Side-chain edits to a nanobody directed at a Bdellovibrionales thiol-disulfide oxidoreductase

The site on this thiol-disulfide oxidoreductase, from an unclassified member of the Bdellovibrionales, poses a problem of mixed chemistry. A few nonpolar and aromatic side chains lie among charges, amides, hydroxyls and exposed backbone, spread over strands, helices and loops. A binder has to cover the nonpolar parts while compensating the polar groups for the water it displaces.

The target sequence, which may be one domain of the protein, is: MDKLTILYDGKCFMCENRVRHFLKLDKANVLTGQDYTQAEFDVSVYHLKMSDVDKYMHSIDSQGNVYQGIDTFIEIFKRIPKYKTLSRLLKLPLIKTIAQGFYHILAVYIRPRLPKRNCSKNVCQ

The starting binder, a nanobody (VHH) of 114 residues, is: QVQLQESGGGLVQAGGSLRLSCAASGSIYDIHQAGWYRQAPGKQREFVAISFEKGTNYAGSVKGRFTISRDNAKNTVYLQMNSLEPEDTAVYYCNVLANRRDYWGQGTQVTVSA

Co-folded model of the target and the binder:
Amino acid sequence: MDKLTILYDGKCFMCENRVRHFLKLDKANVLTGQDYTQAEFDVSVYHLKMSDVDKYMHSIDSQGNVYQGIDTFIEIFKRIPKYKTLSRLLKLPLIKTIAQGFYHILAVYIRPRLPKRNCSKNVCQ
Amino acid sequence: QVQLQESGGGLVQAGGSLRLSCAASGSIYDIHQAGWYRQAPGKQREFVAISFEKGTNYAGSVKGRFTISRDNAKNTVYLQMNSLEPEDTAVYYCNVLANRRDYWGQGTQVTVSA
């Protein structure tokens, strides 16, 4: 499989841990992470703006092609034997459309509703 | 431990050419990308050129004048700089993303005189 660079927010512990999980499963050493928040780094090298990389997870292949959102997960999963079958399923138009819909629902509906579930001190119910 | 050594900088007249080299040494098993950045006095470091395994990209200000290339057998990346202008005067830094780590060189000075 071709090499893939995953752009991640190094100031976000959970974002970094997600990428670290994928790297641990990468037996062929074709995945790597690039922290886009480092002062020396310039996202324009990939024809991207910081506002773009903050919205969706991005990745870059060996040709410089950029992937985002569900396409990034498909590319990551293709390169991990444990997730290879899932990547094949996500490539199917119907399944990909459903997955994109769930991703959109999570971003639009679930994130705004999380304050109700995150009122841990006094319970917001 | 990977170490990067830049060379090929110096003083050149406007319109001239230079070829920068960045040799990577140490235990290298996986190069994802390699590139060049530059920093002029009093300015922020800026992207110049990048080489992926199969593709390249350039900053708009150098496109058509600079060419990045790689010699994987020598673990070396080159920057051929043609039609140099005084505005290209800067310290040029090599950057390599390899072994799941981001490496930077010490820099080499390029000075373009009018």
């Amino acid at each position: 499989m071709d090499k893939l660079t995953i752009l991640y927010d190094g100031k976000c512990f959970m974002c970094e841990n997600r990428v670290r999980h994928f790297l641990k499963l990468d037996k062929a050493n074709v995945l790597t992470g690039q922290d886009y928040t480092q002062a020396e780094f310039d996202v324009s090298v990939y024809h991207l703006k910081m506002s773009d990389v903050d919205k969706y997870m991005h990745s870059i292949d060996s040709q410089g092609n950029v992937y985002q959102g569900i396409d990034t997960f498909i590319e990551i999963f293709k390169r991990i034997p444990k997730y290879k079958t899932l990547s094949r399923l996500l490539k199917l138009p119907l399944i990909k459309t459903i997955a994109q819909g769930f991703y959109h629902i999570l971003a639009v509906y679930i994130r705004p509703r999380l304050p109700k579930r995150n009122c841990s001190k006094n319970v917001c119910q | 431990q990977v170490q990067l050594q830049e060379s090929g900088g110096g003083l050149v007249q406007a319109g001239g050419s230079l070829r920068l080299s960045c040799a990577a040494s140490g235990s290298i098993y996986d190069i994802h990308q390699a590139g060049w950045y530059r920093q002029a006095p009093g300015k922020q470091r800026e992207f110049v050129a990048i080489s992926f395994e199969k593709g390249t990209n350039y900053a708009g200000s150098v496109k058509g004048r600079f060419t990045i290339s790689r010699d994987n057998a020598k673990n070396t990346v080159y920057l051929q700089m043609n039609s140099l202008e005084p505005e290209d005067t800067a310290v040029y830094y090599c950057n390599v993303l390899a072994n799941r780590r981001d490496y930077w060189g010490q820099g080499t000075q390029v000075t373009v005189s009018a």

Residues are numbered sequentially along each chain, without an antibody numbering scheme. All structures here, and every gain, loss or neutral result, are estimates from computation, not measurements. Each trial edits the binder and is compared with the running best, initially the starting design.

Trial 1. F52I, in CDR2, makes the modelled interaction much weaker. The binder's F52 ring lies against target Y46, I60, Q63 and G64, whereas the isoleucine variant cannot be placed on the target with confidence. Both residues are hydrophobic, so the likely difference is shape: a flat ring can span a patch that a smaller, branched side chain cannot. The starting design remains the running best.

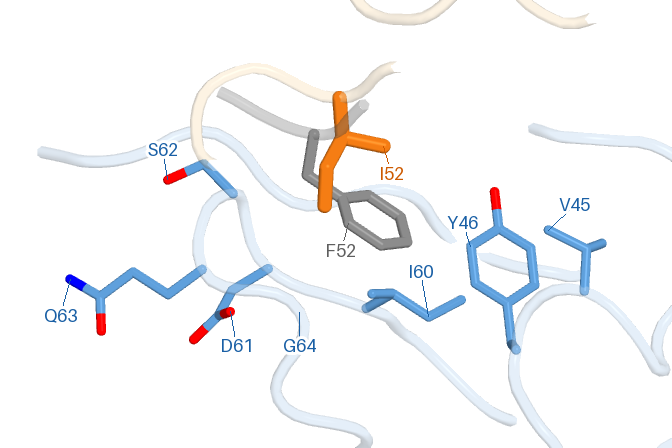
F52I near target Y46, I60, Q63 and G64, with the old side chain in gray, the new one in orange and target residues in blue. Only one of the repeated predictions is pictured each time, with dashes for its possible hydrogen bonds; the text goes by what most predictions agree on, which may be fewer bonds.

Trial 2. With D102N, in CDR3, predicted affinity rises. The aspartate only grazes target Q34 and Q38, while the asparagine forms a hydrogen bond with Q34, and binder R100 gains contact with target T32. An amide can both donate and accept hydrogen bonds and costs less to desolvate than a carboxylate, which may make it the better neighbor for a glutamine. D102N enters the running best.

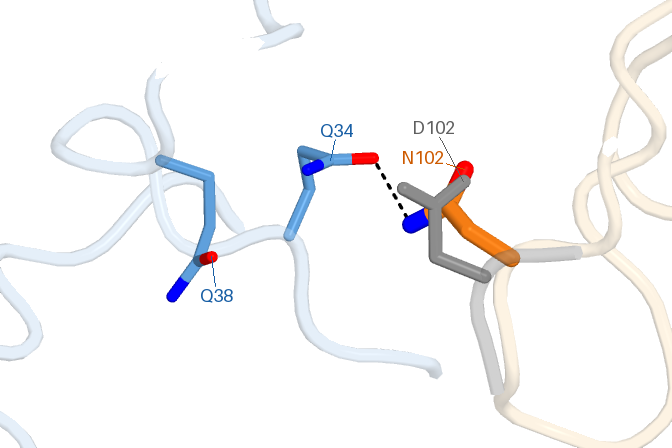
D102N beside target Q34 and Q38.

Trial 3. G55S, in CDR2, is computed to be strongly unfavorable. The glycine has only marginal contact with target S62 and Q63. Serine rests against Q63 and hydrogen-bonds to its backbone, and binder K54 gains contact with target S62, although binder R100 loses contact with target T32. These mostly added contacts do not explain the result. The loop may need a backbone conformation that only glycine adopts easily, and G55 is retained.

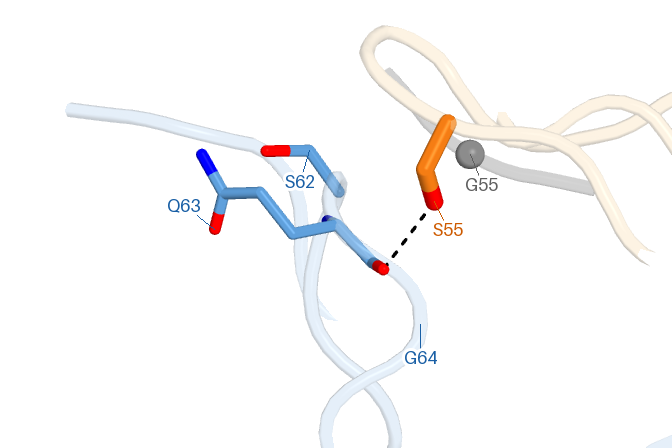
G55S next to target S62, Q63 and G64.

Trial 4. The CDR3 edit R100G causes the modelled interface to deteriorate sharply. The arginine forms a salt bridge with target D26, hydrogen-bonds to N29 and to the backbone of L23 and L31, and leans on L23 and T32. Glycine keeps only a faint contact with T32, and the salt bridge from binder D30 to target K3 also disappears. Removing the side chain probably leaves this area uncovered and loosens the loop, so the edit is dropped.

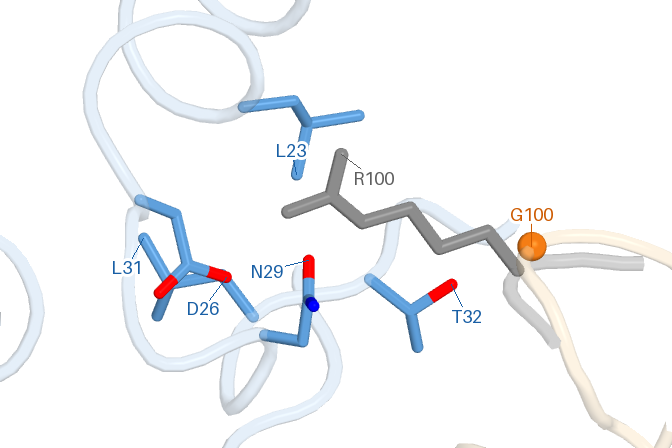
R100G with target L23, D26, N29, L31 and T32.

Trial 5. G55Q is predicted to impair binding severely. The glycine sits at the edge of target S62 and Q63, and with glutamine in its place no reliable arrangement of the complex emerges. A short and a long polar side chain have both fared badly here, which suggests that this part of CDR2 depends on glycine's flexibility or small size. The running best is unchanged.

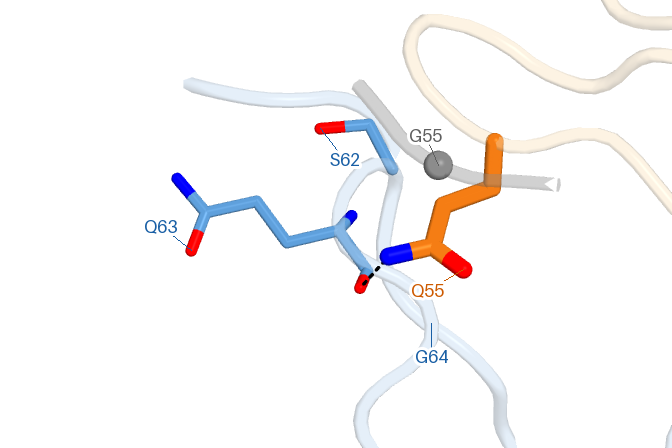
G55Q near target S62, Q63 and G64.

Trial 6. On making D30E in CDR1, predicted affinity falls. Aspartate and glutamate both form a salt bridge with target K3, so the contacts offer no explanation. The extra methylene may fit less well or cost more to immobilize. The edit is not carried forward.

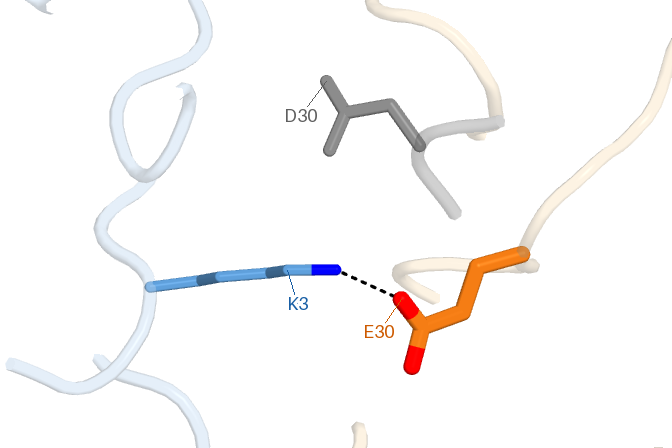
D30E beside target K3, with the old binder laid onto the new pose.

Trial 7. N102F makes the modelled interaction far weaker. The asparagine hydrogen-bonds to target Q34, but the phenylalanine variant yields no trustworthy binding geometry. A phenyl ring cannot replace that bond and may be too bulky for this polar edge of the site. N102 stays.

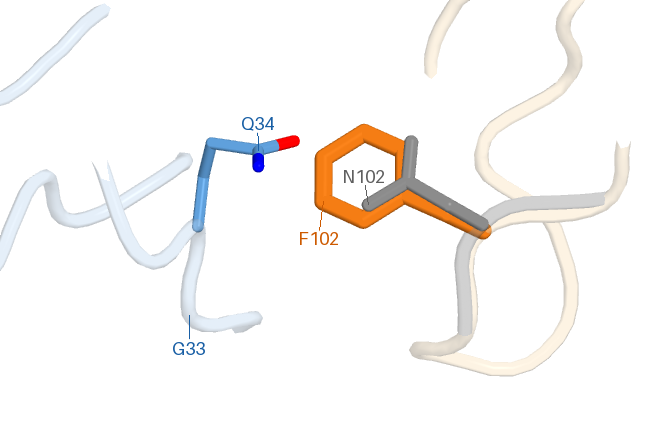
N102F near target G33 and Q34, with the variant laid onto the earlier design's pose.

Trial 8. R100M leaves predicted affinity essentially unchanged. Arginine's salt bridge to target D26 and its hydrogen bonds to L23, N29 and L31 are lost. Methionine instead nestles against target Y8, R20, L23 and G33, and its backbone hydrogen-bonds to T32. Elsewhere, binder E53 gains a hydrogen bond to the backbone of target K3, and binder K54 touches target S62. Taken with R100G, this suggests that position 100 needs a long side chain, and that nonpolar contact can stand in for the charged network. The running best keeps R100.

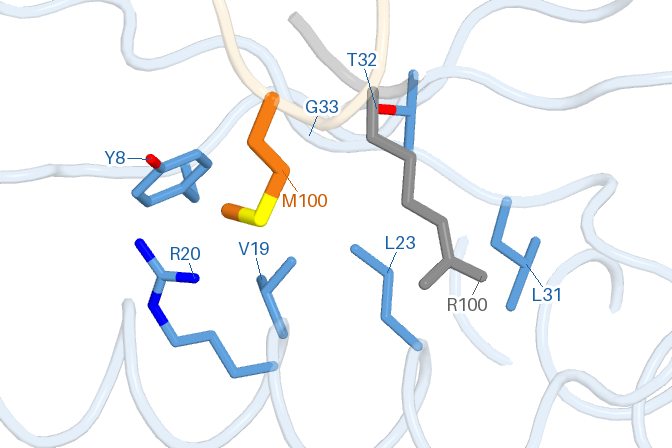
R100M among target Y8, R20, L23, T32 and G33.

Trial 9. H32D, in CDR1, is computed to be unfavorable. The histidine lies against target K3 and T32 and hydrogen-bonds to the backbone of V30. Aspartate retains only the K3 contact, and binder R100 loses its hydrogen bond to target N29. An acid next to a lysine looks attractive, yet no salt bridge forms, and the shorter side chain apparently lacks the ring's reach. H32 is kept.

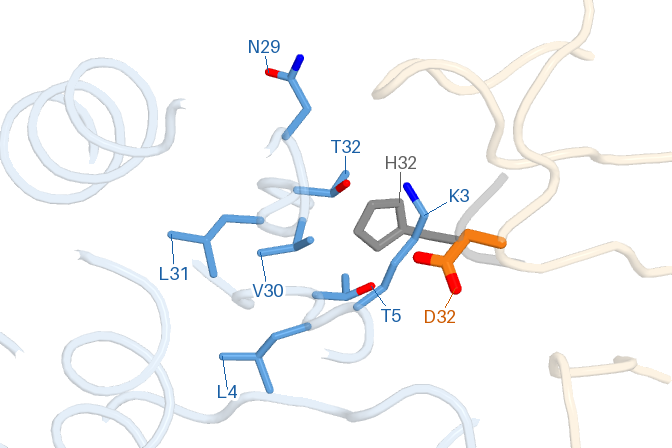
H32D with target K3, V30 and T32.

Trial 10. With H32A, the modelled interface deteriorates greatly. Alanine scarcely reaches target K3 and gives up the histidine's contacts with T32 and the V30 backbone. Binder R100 also loses both its hydrogen bond and its close contact with target L23. Both replacements of H32 disturb R100, so the ring may help seat CDR3 as well as engage the target directly. The running best stands.

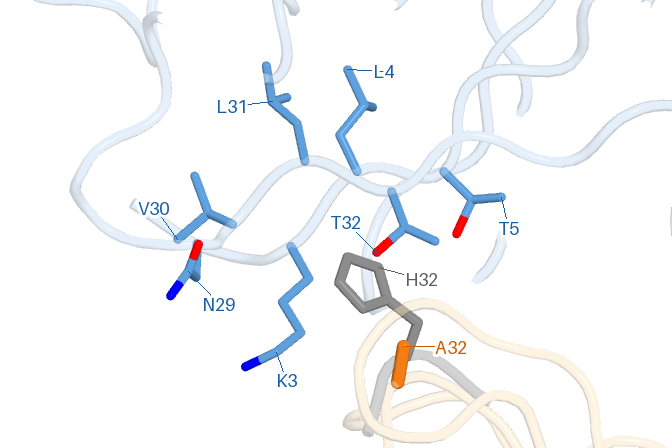
H32A with target K3, V30 and T32.

Trial 11. F52L is predicted to impair binding. In the running best, the phenylalanine covers target Y46, I60, S62, Q63 and G64, but leucine only brushes these residues and D61. The backbone hydrogen bond between binder E53 and target S62 is lost, as is the contact of binder R100 with target T32. As with isoleucine, an aliphatic group seems unable to fill the ring's place, and F52 remains.

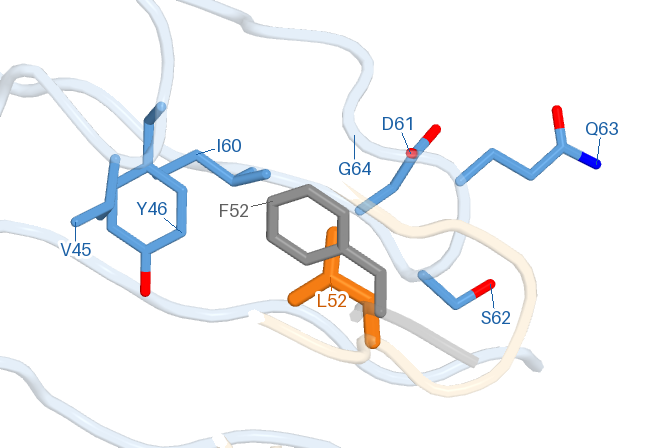
F52L facing target Y46 and the stretch from I60 to G64.

Trial 12. After L97V, in CDR3, predicted affinity falls steeply. The leucine rests on target T32, and the valine variant has no dependable modelled placement. One lost contact hardly accounts for so large an effect. Valine is shorter and branches nearer the backbone, so it may also alter the shape of the loop. L97 is retained.

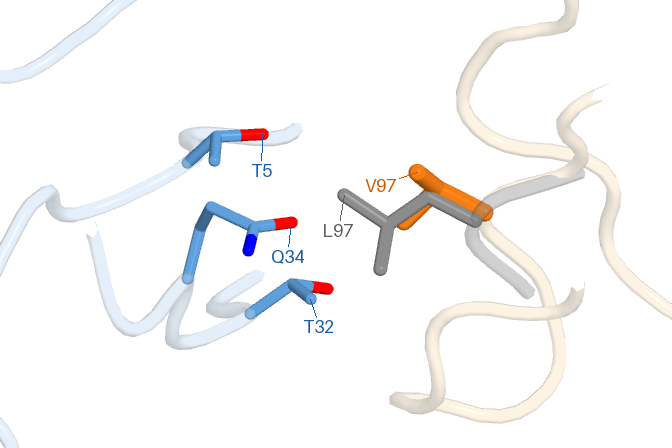
L97V near target T5, T32 and Q34.

Trial 13. D30N makes the modelled interaction stronger. The aspartate's salt bridge with target K3 gives way to a hydrogen bond from asparagine to the backbone of target N29. Since glutamate kept the salt bridge and fared worse, that ion pair is probably worth little, perhaps because binder E53 already pairs with K3. A neutral amide able to donate to the target backbone appears to suit the spot better. D30N joins the running best.

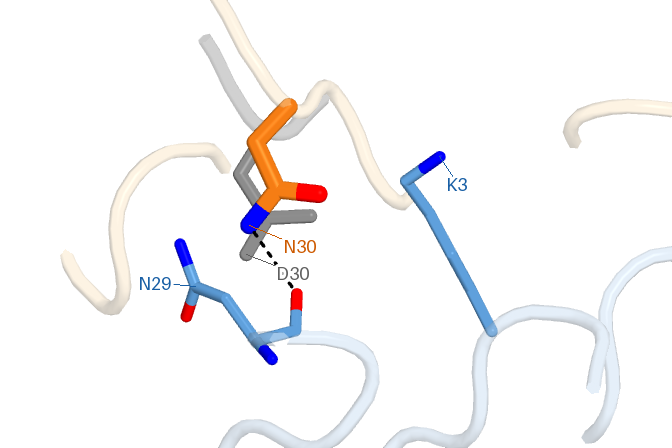
D30N beside target K3 and N29.

Trial 14. Q33E/A34M/T56A, with two edits in CDR1 and one in CDR2, is predicted to improve binding. Binder E33 keeps the glutamine's hydrogen bond and close contact with target Y46 and adds a hydrogen bond to target T5. Binder positions 34 and 56 have no persistent target contact before or after. New contacts also appear between binder Y29 and target N29, binder Y37 and target V45, and binder E53 and target K3. A carboxylate accepting from two hydroxyls is a plausible contributor, but no edit is tested alone and the other two could act indirectly. All three are carried forward.

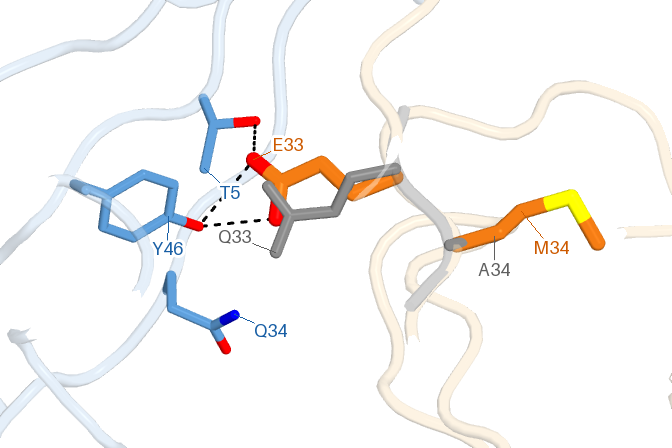
Q33E and A34M, with target T5, Q34 and Y46.

Trial 15. F52G is computed to be highly unfavorable. It removes the ring that spans target Y46, I60 and S62 to G64, and the resulting complex cannot be modelled with any certainty. Together with the isoleucine and leucine variants, this points to the aromatic ring as an anchor of the interface. The edit is discarded.

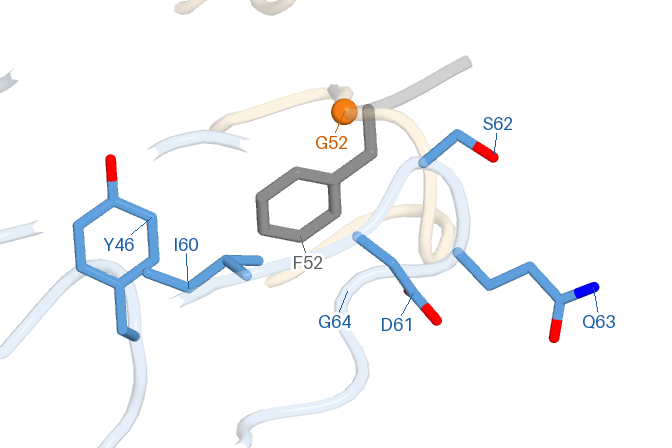
F52G near target Y46 and I60 to G64, with the variant laid onto the earlier design's pose.

Trial 16. Y29S/E33M/N57K, spanning CDR1 and CDR2, makes the modelled interaction much weaker. Binder S29 lacks the tyrosine's contact with target N29. Binder M33 touches target T5, Y46 and I60 but loses the glutamate's two hydrogen bonds. Binder K57 lies against target G64, abandoning the asparagine's hydrogen bond to the V45 backbone and its contact with H47. Binder Y37 also parts from target V45. The lost hydrogen bonds may well matter, although the effect cannot be divided among the edits, and none is kept.

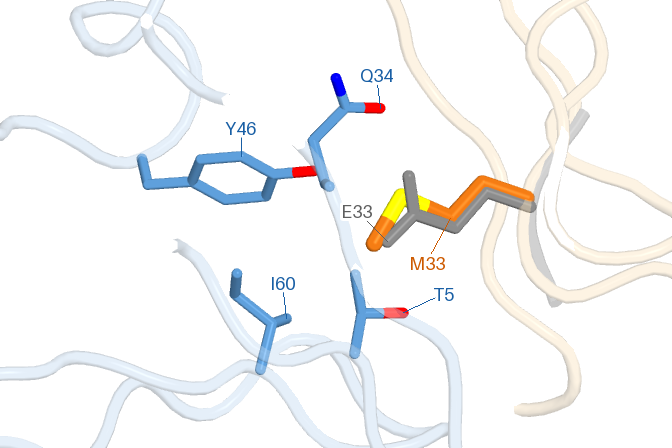
E33M with target T5, Q34, Y46 and I60.

Trial 17. With E53D/Y58F in CDR2 and N102D in CDR3, the modelled interface deteriorates. Binder D53 preserves the salt bridge to target K3 and the contacts with S62, including the backbone hydrogen bond, but no longer lies closely along K3. Binder position 58 only skims target H47 as either residue. Binder D102 still hydrogen-bonds to target Q34, while binder E33 loses its bond to target T5. The outcome agrees with the earlier preference for asparagine at 102 and suggests that the Q34 bond alone does not explain it, but the edits cannot be separated. The running best is unchanged.

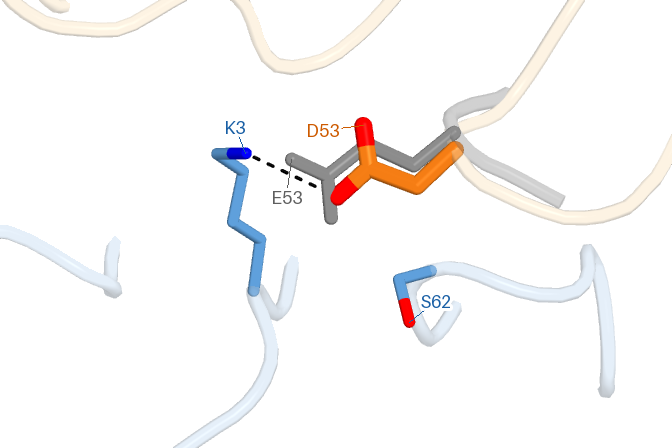
E53D beside target K3 and S62.

The best design overall is that of trial 14, which carries D30N/Q33E/A34M/T56A/D102N. Its predicted affinity is far higher than that of the starting design, and its interface is modelled with confidence.

Its sequence is: QVQLQESGGGLVQAGGSLRLSCAASGSIYNIHEMGWYRQAPGKQREFVAISFEKGANYAGSVKGRFTISRDNAKNTVYLQMNSLEPEDTAVYYCNVLANRRNYWGQGTQVTVSA

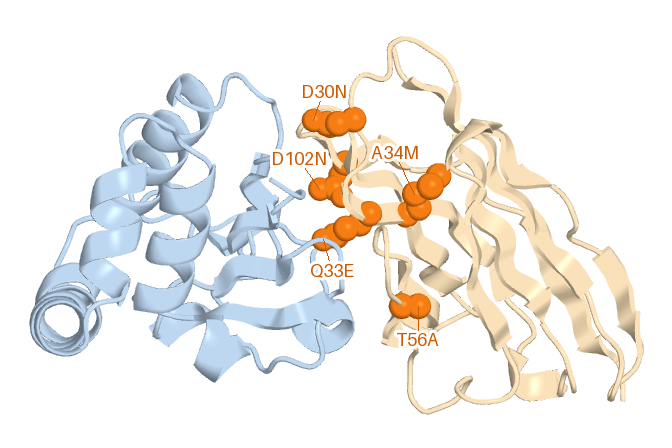
The whole final complex, with the target in pale blue, the binder in pale orange and the side chains that differ from the start as orange spheres.

For this target, the predictions favor an aromatic ring at binder position 52 over target Y46, I60 and S62 to G64, with glycine nearby at 55. They favor histidine at 32 against target K3, V30 and T32, and leucine at 97 on target T32. Position 100 calls for a long side chain reaching target L23, with arginine and methionine about equal. Neutral amides are preferred to acids at binder 30 and 102, facing the target's N29 backbone and Q34. Binder E33, which bridges target T5 and Y46, is supported only by combined edits, as are binder Y29, E53 and N57.

The predictions argue against shrinking the side chains at binder 32, 52 and 97, stripping the one at 100, adding one at 55, or placing a bulky nonpolar ring at 102. They also caution against judging an edit by its polar contacts alone, since a design can gain a hydrogen bond and fare worse, or give up a salt bridge and fare better.